Designing a minibinder against a Bacillota SRPBCC family protein

The target was an SRPBCC family protein from Bacillota, possibly a single domain of it.

Target sequence: MKSEAKVEKTLNYPIEQVWEIFTNRQDYRWRNEVVNFEPTGENTFEETNLNDMVTKYEVLESDPMNYFKIQMNNKIISGIFDIRFEKIDENKTKVTLHQVNDYDNLLTYLTNTFFLSLEKVLNRYIFQVETELKSRNVTRK

Starting binder, 89 residues: DEDEEEKEENVNILRRIKTAISEEEPDDDEDREDYQGLLKLVEKVLDAIENGGSEEEFEEAVEEFVKFLVEKRDKFSDSFFAALAEALQ

In silico complex, binder last:
Amino acid sequence: MKSEAKVEKTLNYPIEQVWEIFTNRQDYRWRNEVVNFEPTGENTFEETNLNDMVTKYEVLESDPMNYFKIQMNNKIISGIFDIRFEKIDENKTKVTLHQVNDYDNLLTYLTNTFFLSLEKVLNRYIFQVETELKSRNVTRK
Amino acid sequence: DEDEEEKEENVNILRRIKTAISEEEPDDDEDREDYQGLLKLVEKVLDAIENGGSEEEFEEAVEEFVKFLVEKRDKFSDSFFAALAEALQ
Repeated sequence: MKSEAKVEKTLNYPIEQVWEIFTNRQDYRWRNEVVNFEPTGENTFEETNLNDMVTKYEVLESDPMNYFKIQMNNKIISGIFDIRFEKIDENKTKVTLHQVNDYDNLLTYLTNTFFLSLEKVLNRYIFQVETELKSRNVTRK
Repeated sequence: DEDEEEKEENVNILRRIKTAISEEEPDDDEDREDYQGLLKLVEKVLDAIENGGSEEEFEEAVEEFVKFLVEKRDKFSDSFFAALAEALQ
């Protein structure tokens, strides 16, 4: 039993900046819900949220400025998250965020489907990215 | 044994959902129609579990139930969703 969301946004920033902010996972402090990051292997790391839940990540694909794909697992979900990057022009980048959560338990599936908007989660993430990109570019002329 | 425990848990959850639908069902015939439609879909999921339906039959019935409620979310009251949340605890 699966849930899935896909959202798009054109960000008014160069693709290099957009790639870096989405993929540099060790630079986590601008993200509202992440309180710790720990590398666990070459392509694996863990993030801890405000409620002490640990999510385990594996980078499955990392094609610079084109595509980034990670697998995630915690007590609640198993999932795949990917981002497609498209350069629109020198100062505009389109991102397509896609997440598929996998549930083998009816209770967890119903709870997350009816009371968690995965689309809202992805849009909040993009909003945090935009806010941070704006902050990073305030000192540029 | 583990499969039978999961089936029992699923049956219990679905029966609590049926109770939530029945308790929150409005008196007006037009408003009640969508609650009755949802109830039939929950009964279909229960039937797939209790009458030895395949995993595919179960998942299809669950998907149909979920799709109906998601598509018709604005036809169900806030108090129904509170009762549904309680049923899922």

The site was a largely hydrophobic, mostly helical stretch of the target, including Leu106, Leu107, Tyr109, Leu110, Thr113, Phe114 and Phe115, together with Met1 and Lys2 on a strand. The binder met it with helices 1, 3 and 4. All structures and binding effects here were computed, not measured. Each round made swaps in the reference, the best binder up to that point.

Round 1. The binder with Val62→Ala, Leu69→Phe and Val70→Ser was predicted to bind more avidly than the starting design and became the reference. Ala62 kept the target's Met1 but gave up Leu106 and Tyr109. Phe69 replaced leucine against the target's Phe114, which Ser70 and binder Val66 no longer touched. Binder Ile17 now reached Phe114, and Glu63 reached the target's Met1 and Lys2. Pairing two aromatic rings may have helped, though the swaps were not tested separately.

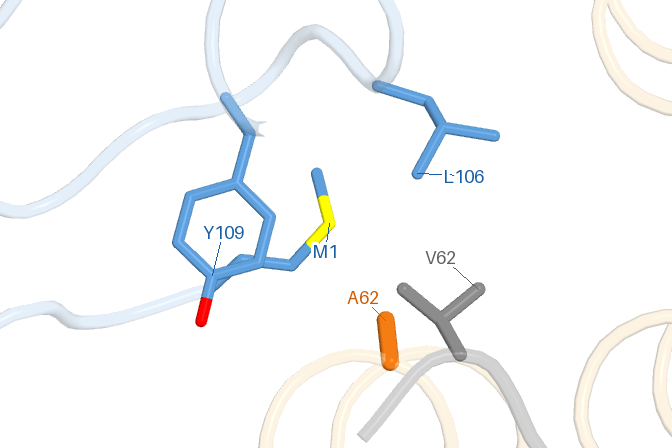
Val62→Ala beside target Met1, Leu106 and Tyr109, with the old side chain gray, the new one orange and target residues blue. These views use one predicted model apiece and draw its polar contacts as dashes; the discussion ignores those that don't recur across predictions.

Round 2. Glu59→Ala, Phe81→Ile and Leu84→Phe were predicted to compromise binding severely. Ala59 still touched the target's Met1 and Phe84 its Phe114, but Ile81 lost the contact its predecessor made with Phe115. Binder Ile17 and Phe65 also left Phe114, although Val66 regained it, and Arg73 lost a hydrogen bond to the target's Thr113 backbone. The bulkier Phe84 may have displaced its neighbours.

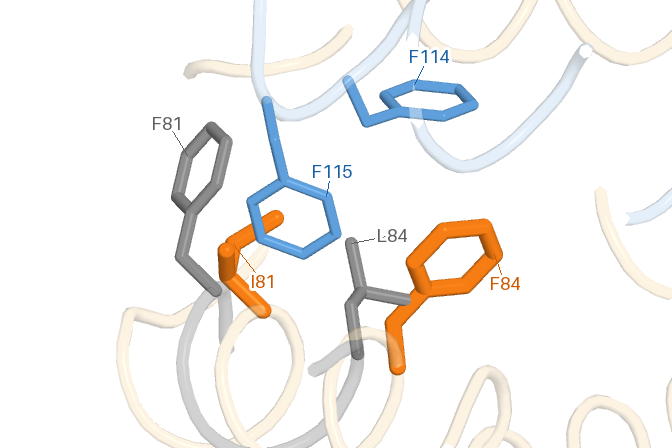
Leu84→Phe and Phe81→Ile near target Phe114 and Phe115.

Round 3. With Leu14→Phe, Phe69→Tyr and Phe81→His in place, predicted binding fell sharply. The old residues had met the target's Leu106, Phe114 and Phe115, respectively; the variant could not be placed reliably. Extra bulk at 14 or polar atoms at 69 and 81 may have suited these greasy partners poorly.

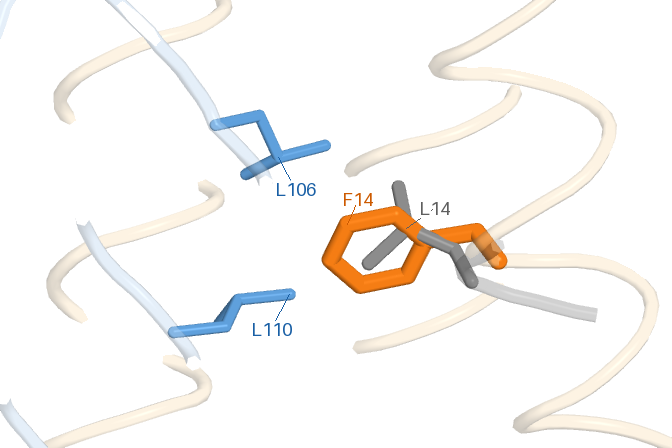
Leu14→Phe beside target Leu106 and Leu110.

Round 4. With Asn10→Val, Glu63→Ile and Arg73→Met, the binder's hold was expected to loosen greatly. Asn10 had touched the target's Leu106, while Glu63 had hydrogen-bonded to the backbone of its Lys2, and Arg73 to that of Thr113 and Phe114. No dependable binding position emerged, but isoleucine and methionine side chains could not have replaced those bonds.

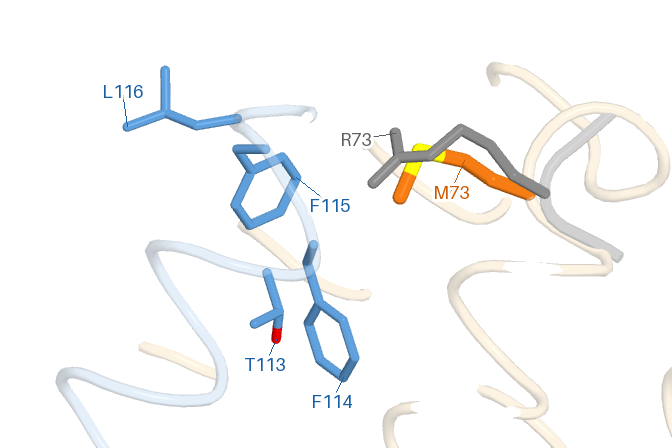
Arg73→Met, overlaid on the earlier design's pose, near target Thr113, Phe114, Phe115 and Leu116.

Round 5. Asn10→Tyr, Ile13→Phe and Arg73→Lys gave a large predicted loss of affinity. The new arrangement was uncertain. Rings at 10 and 13 may have crowded the target's Leu106 and Leu107, which the smaller residues had touched. Lysine kept the charge at 73 but lacked arginine's broad hydrogen-bonding head.

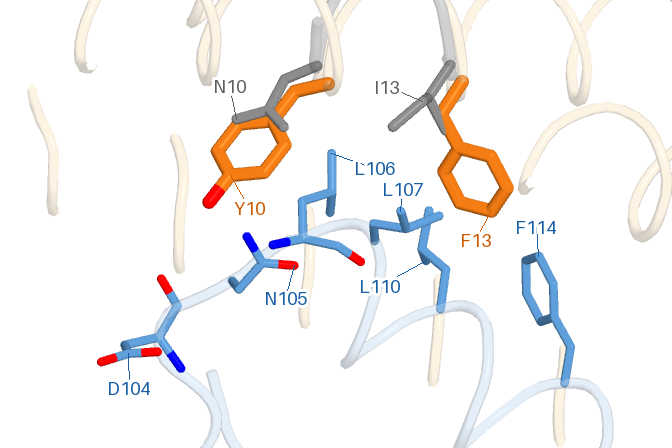
Ile13→Phe and Asn10→Tyr, overlaid on the earlier design's pose, near target Leu106, Leu107 and Leu110.

Round 6. The variant with Asn10→Leu, Ile17→Val and Ala85→Arg was expected to bind more weakly than the reference. These positions kept their respective target partners, Leu106, Phe114 and Phe115. Binder Glu63 and Phe69 gained the target's Tyr109 and Thr113, but Phe58 and Ala62 lost its Met1. Binder Arg73 also came near the target's Lys120, so repulsion between positive charges may have contributed.

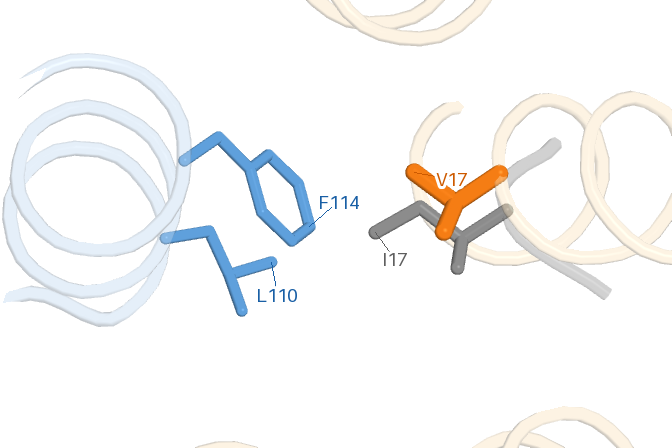
Ile17→Val beside target Leu110 and Phe114.

Round 7. The binder with Glu6→Asp, Phe65→Trp and Phe81→Arg was predicted to bind far less avidly. Glu6 had only grazed the target, whereas Phe65 had lain against its Leu110 and Phe114, and Phe81 against Phe115. With no trustworthy placement, one could only suspect that tryptophan was too large, or arginine a poor substitute for a ring.

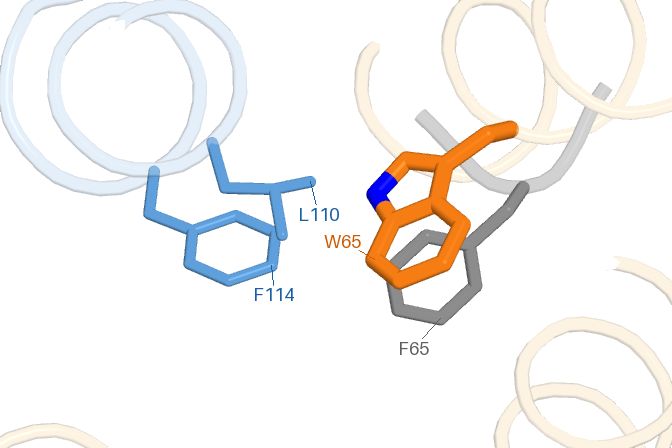
Phe65→Trp, overlaid on the earlier design's pose, beside target Leu110 and Phe114.

Round 8. Glu60→Asp, Phe81→Tyr and Ala85→Arg were predicted to improve binding, and this variant became the reference. Position 60 made no lasting target contact before or after. Tyr81 and Arg85 both stayed against the target's Phe115, and binder Phe69 gained Thr113. Tyrosine preserved the six-membered ring, while arginine offered a long side chain to lie along Phe115. Arg85 had also appeared in round 6, so it was no guarantee of a gain.

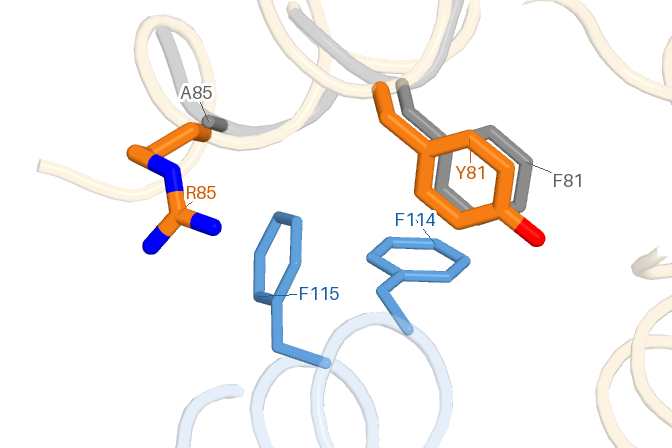
Phe81→Tyr and Ala85→Arg near target Phe114 and Phe115.

Round 9. With Leu14→Gln, Glu63→Ile and Leu84→Glu, modelled binding dropped steeply. The complex could not be modelled with confidence. The two leucines had covered the target's Leu106 and Phe114, where polar replacements would probably be costly to bury. Ile63 also removed the group that had bonded to the target's Lys2 backbone.

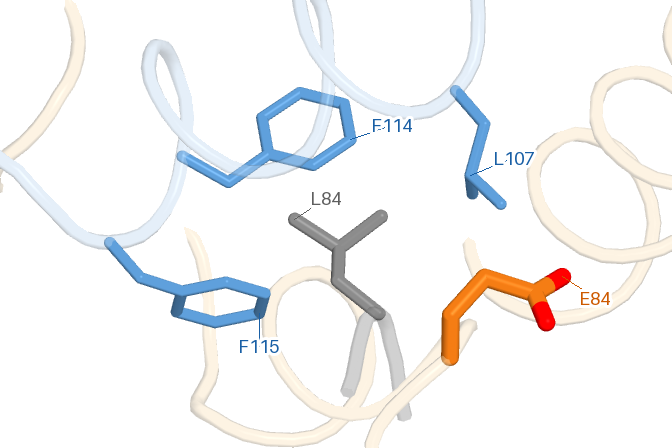
Leu84→Glu, overlaid on the earlier design's pose, near target Leu107, Phe114 and Phe115.

Round 10. Phe69→Leu and Arg85→Leu were expected to loosen the binder's hold considerably. Leu69 kept the target's Phe114 but lost Thr113, and Leu85 still met Phe115. Binder Val66 and Leu84 gained contacts with those phenylalanines, yet Ile17 left Phe114, and Arg73 lost both its Thr113 hydrogen bond and its contact with the target's Ser117. The ring at 69 may have supported this surrounding network.

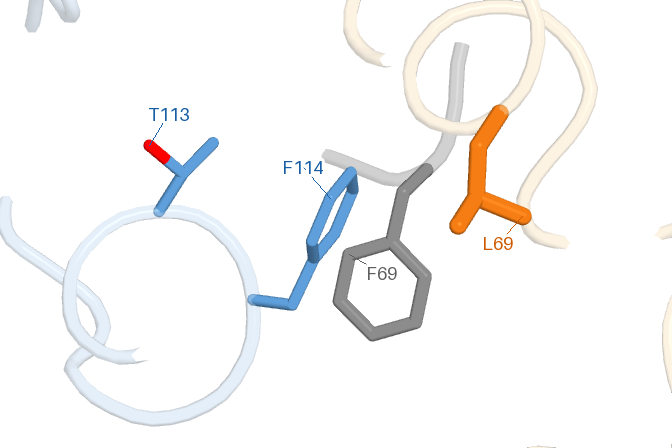
Phe69→Leu beside target Thr113 and Phe114.

Round 11. Leu14→Gly and Phe58→Trp brought a large predicted drop in affinity. Both original residues had touched the target's Leu106, and Phe58 its Met1 too. The variant's position was unresolved. Glycine removed a hydrophobic side chain and may have weakened helix 1, while tryptophan needed more room.

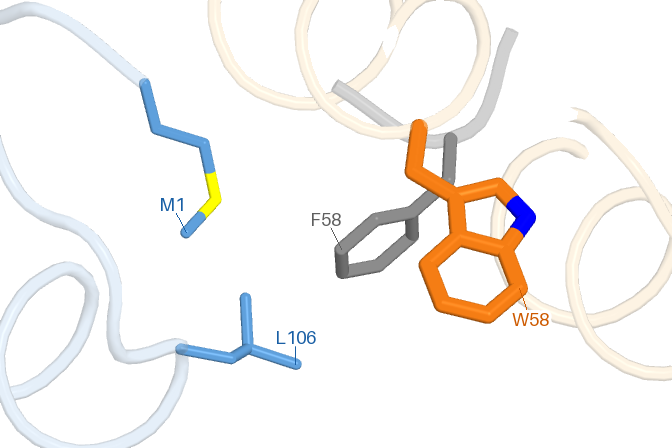
Phe58→Trp, overlaid on the earlier design's pose, beside target Met1 and Leu106.

Round 12. One would have expected the variant with Ala62→Met, Arg73→Gln and Leu84→Val to bind less tightly than the reference. Met62 traded the target's Met1 for Leu106 and Tyr109, while binder Phe58 lost Leu106, and Glu59 and Glu63 lost Met1. Gln73 kept none of arginine's backbone bonds. Val84 added the target's Phe115 to Phe114, and binder Phe80 reached Phe114, apparently without making up the difference.

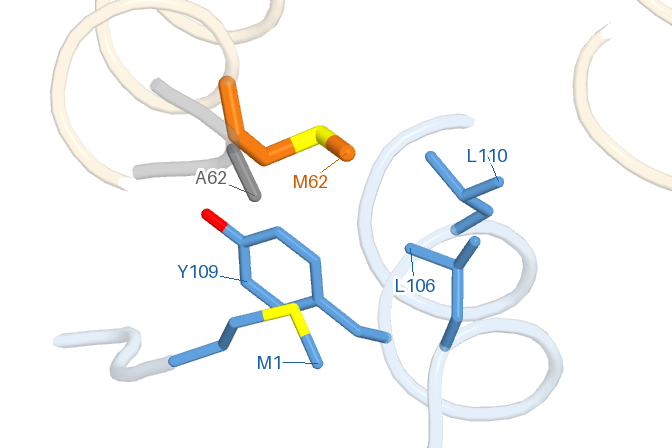
Ala62→Met near target Met1, Leu106, Tyr109 and Leu110.

Round 13. The binder with Ile17→Phe, Ala62→Leu and Arg85→Leu was predicted to bind much less avidly. Phe17 added the target's Leu110, Leu62 added Leu106 and Tyr109, and Leu85 kept Phe115. However, binder Phe58 lost Met1 and Leu106, and Glu59 lost Met1. As in round 12, a larger residue at 62 may have pushed this part of helix 3 away.

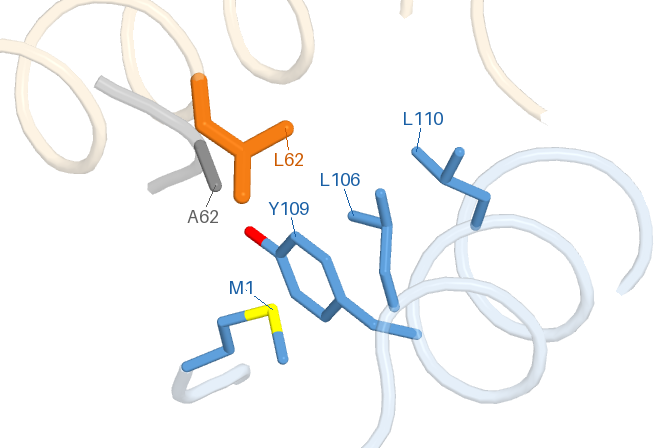
Ala62→Leu near target Met1, Leu106, Tyr109 and Leu110.

Round 14. Val66→Gly and Lys72→His were predicted to improve binding, making this variant the reference. Valine had rested against the target's Tyr109 and Thr113, which glycine only brushed. Neither residue at 72 steadily touched the target. The contacts did not explain the gain, though removing bulk may have let helix 3 sit more comfortably.

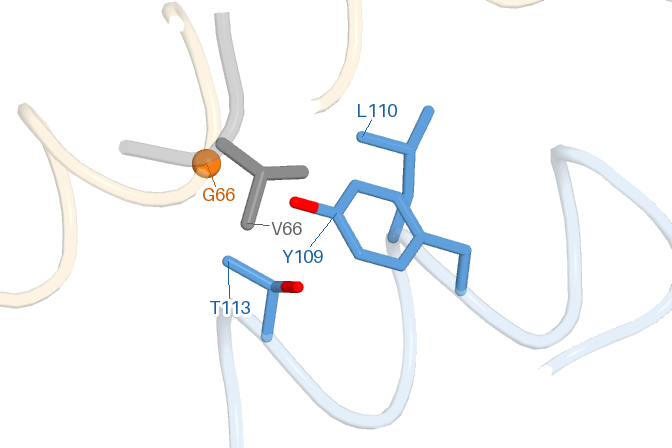
Val66→Gly near target Tyr109, Leu110 and Thr113.

Round 15. With Glu63→Asp, Phe69→Asp and Arg73→Glu, predicted binding fell heavily. No credible arrangement was found. Asp63 shortened the side chain that had reached the target's Lys2, and Asp69 put a charge where a ring had met Phe114. Glu73 could not donate arginine's hydrogen bonds to the target backbone.

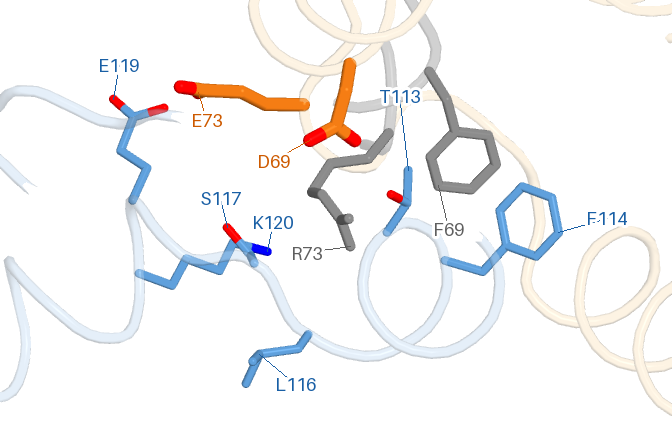
Phe69→Asp and Arg73→Glu, overlaid on the earlier design's pose, near target Thr113, Phe114, Ser117 and Lys120.

Round 16. With Phe58→Trp, Glu59→Ala and Phe69→Asn, the modelled hold slackened greatly. Trp58 touched the target's Met1 as well as Leu106, but Ala59 only skimmed Met1. Asn69 kept Phe114 and lost Thr113, and binder Arg73 left the target's Ser117. A small polar residue at 69 probably covered Phe114 poorly.

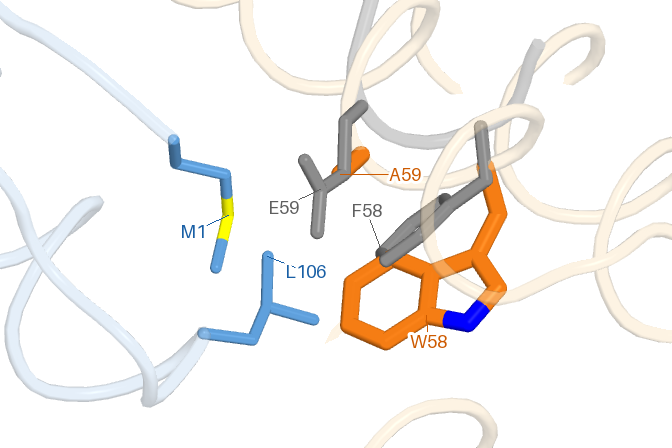
Phe58→Trp and Glu59→Ala beside target Met1 and Leu106.

Round 17. Ile13→Val, Arg73→Phe and Leu88→Arg gave a steep predicted loss of affinity. The variant's placement was unreliable. Val13 shortened a side chain that had met the target's Leu107, and Phe73 gave up the backbone bonds. Arg88 brought charge where leucine had nestled among the target's Leu107, Leu110, Thr111 and Phe114, probably an unfavorable place for it.

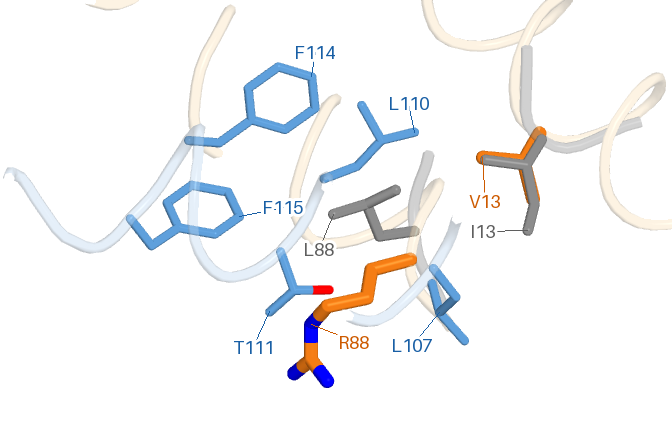
Leu88→Arg and Ile13→Val, overlaid on the earlier design's pose, near target Leu107, Leu110, Thr111 and Phe114.

The best design came from round 14 and carried the swaps of rounds 1, 8 and 14. It was predicted to bind far better than the start, with a confidently modelled interface.

Final binder: DEDEEEKEENVNILRRIKTAISEEEPDDDEDREDYQGLLKLVEKVLDAIENGGSEEEFEDAAEEFGKFFSEHRDKFSDSFYAALREALQ

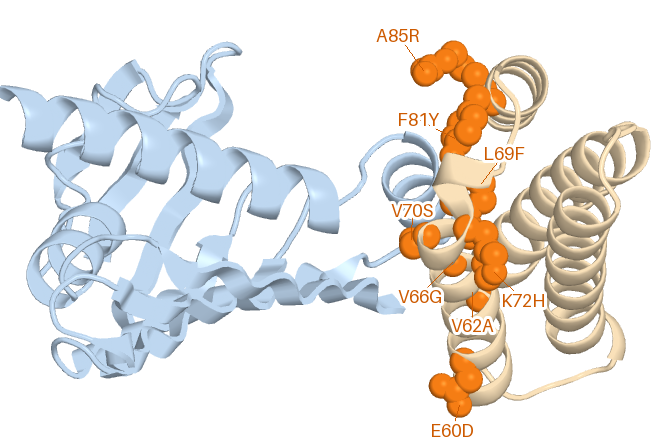
The final complex, with the target pale blue, the binder pale orange and side chains that differ from the start as orange spheres.

Because swaps always came in groups, preferences at single positions remained inferences. The predictions favored hydrophobic cover for the target's Phe114, supplied by binder Ile17, Phe65, Phe69, Leu84 and Leu88, with Tyr81 and Arg85 against Phe115. They favored keeping binder Asn10, Leu14 and Phe58 on the target's Leu106, Ile13 on Leu107, and small residues at binder positions 62 and 66.

At the edges, the predictions favored binder Arg73 bonding to the target's Thr113 and Phe114 backbone, Glu63 bonding to the Lys2 backbone, and Glu59 against Met1. Binder Asp74 also formed a salt bridge with the target's Lys120, though it was never varied. The binder changes to avoid, on these predictions, were replacing Arg73 or Leu14, enlarging positions 58, 62 or 65, losing the six-membered ring at 81, and putting polar or charged groups at 69, 84 or 88.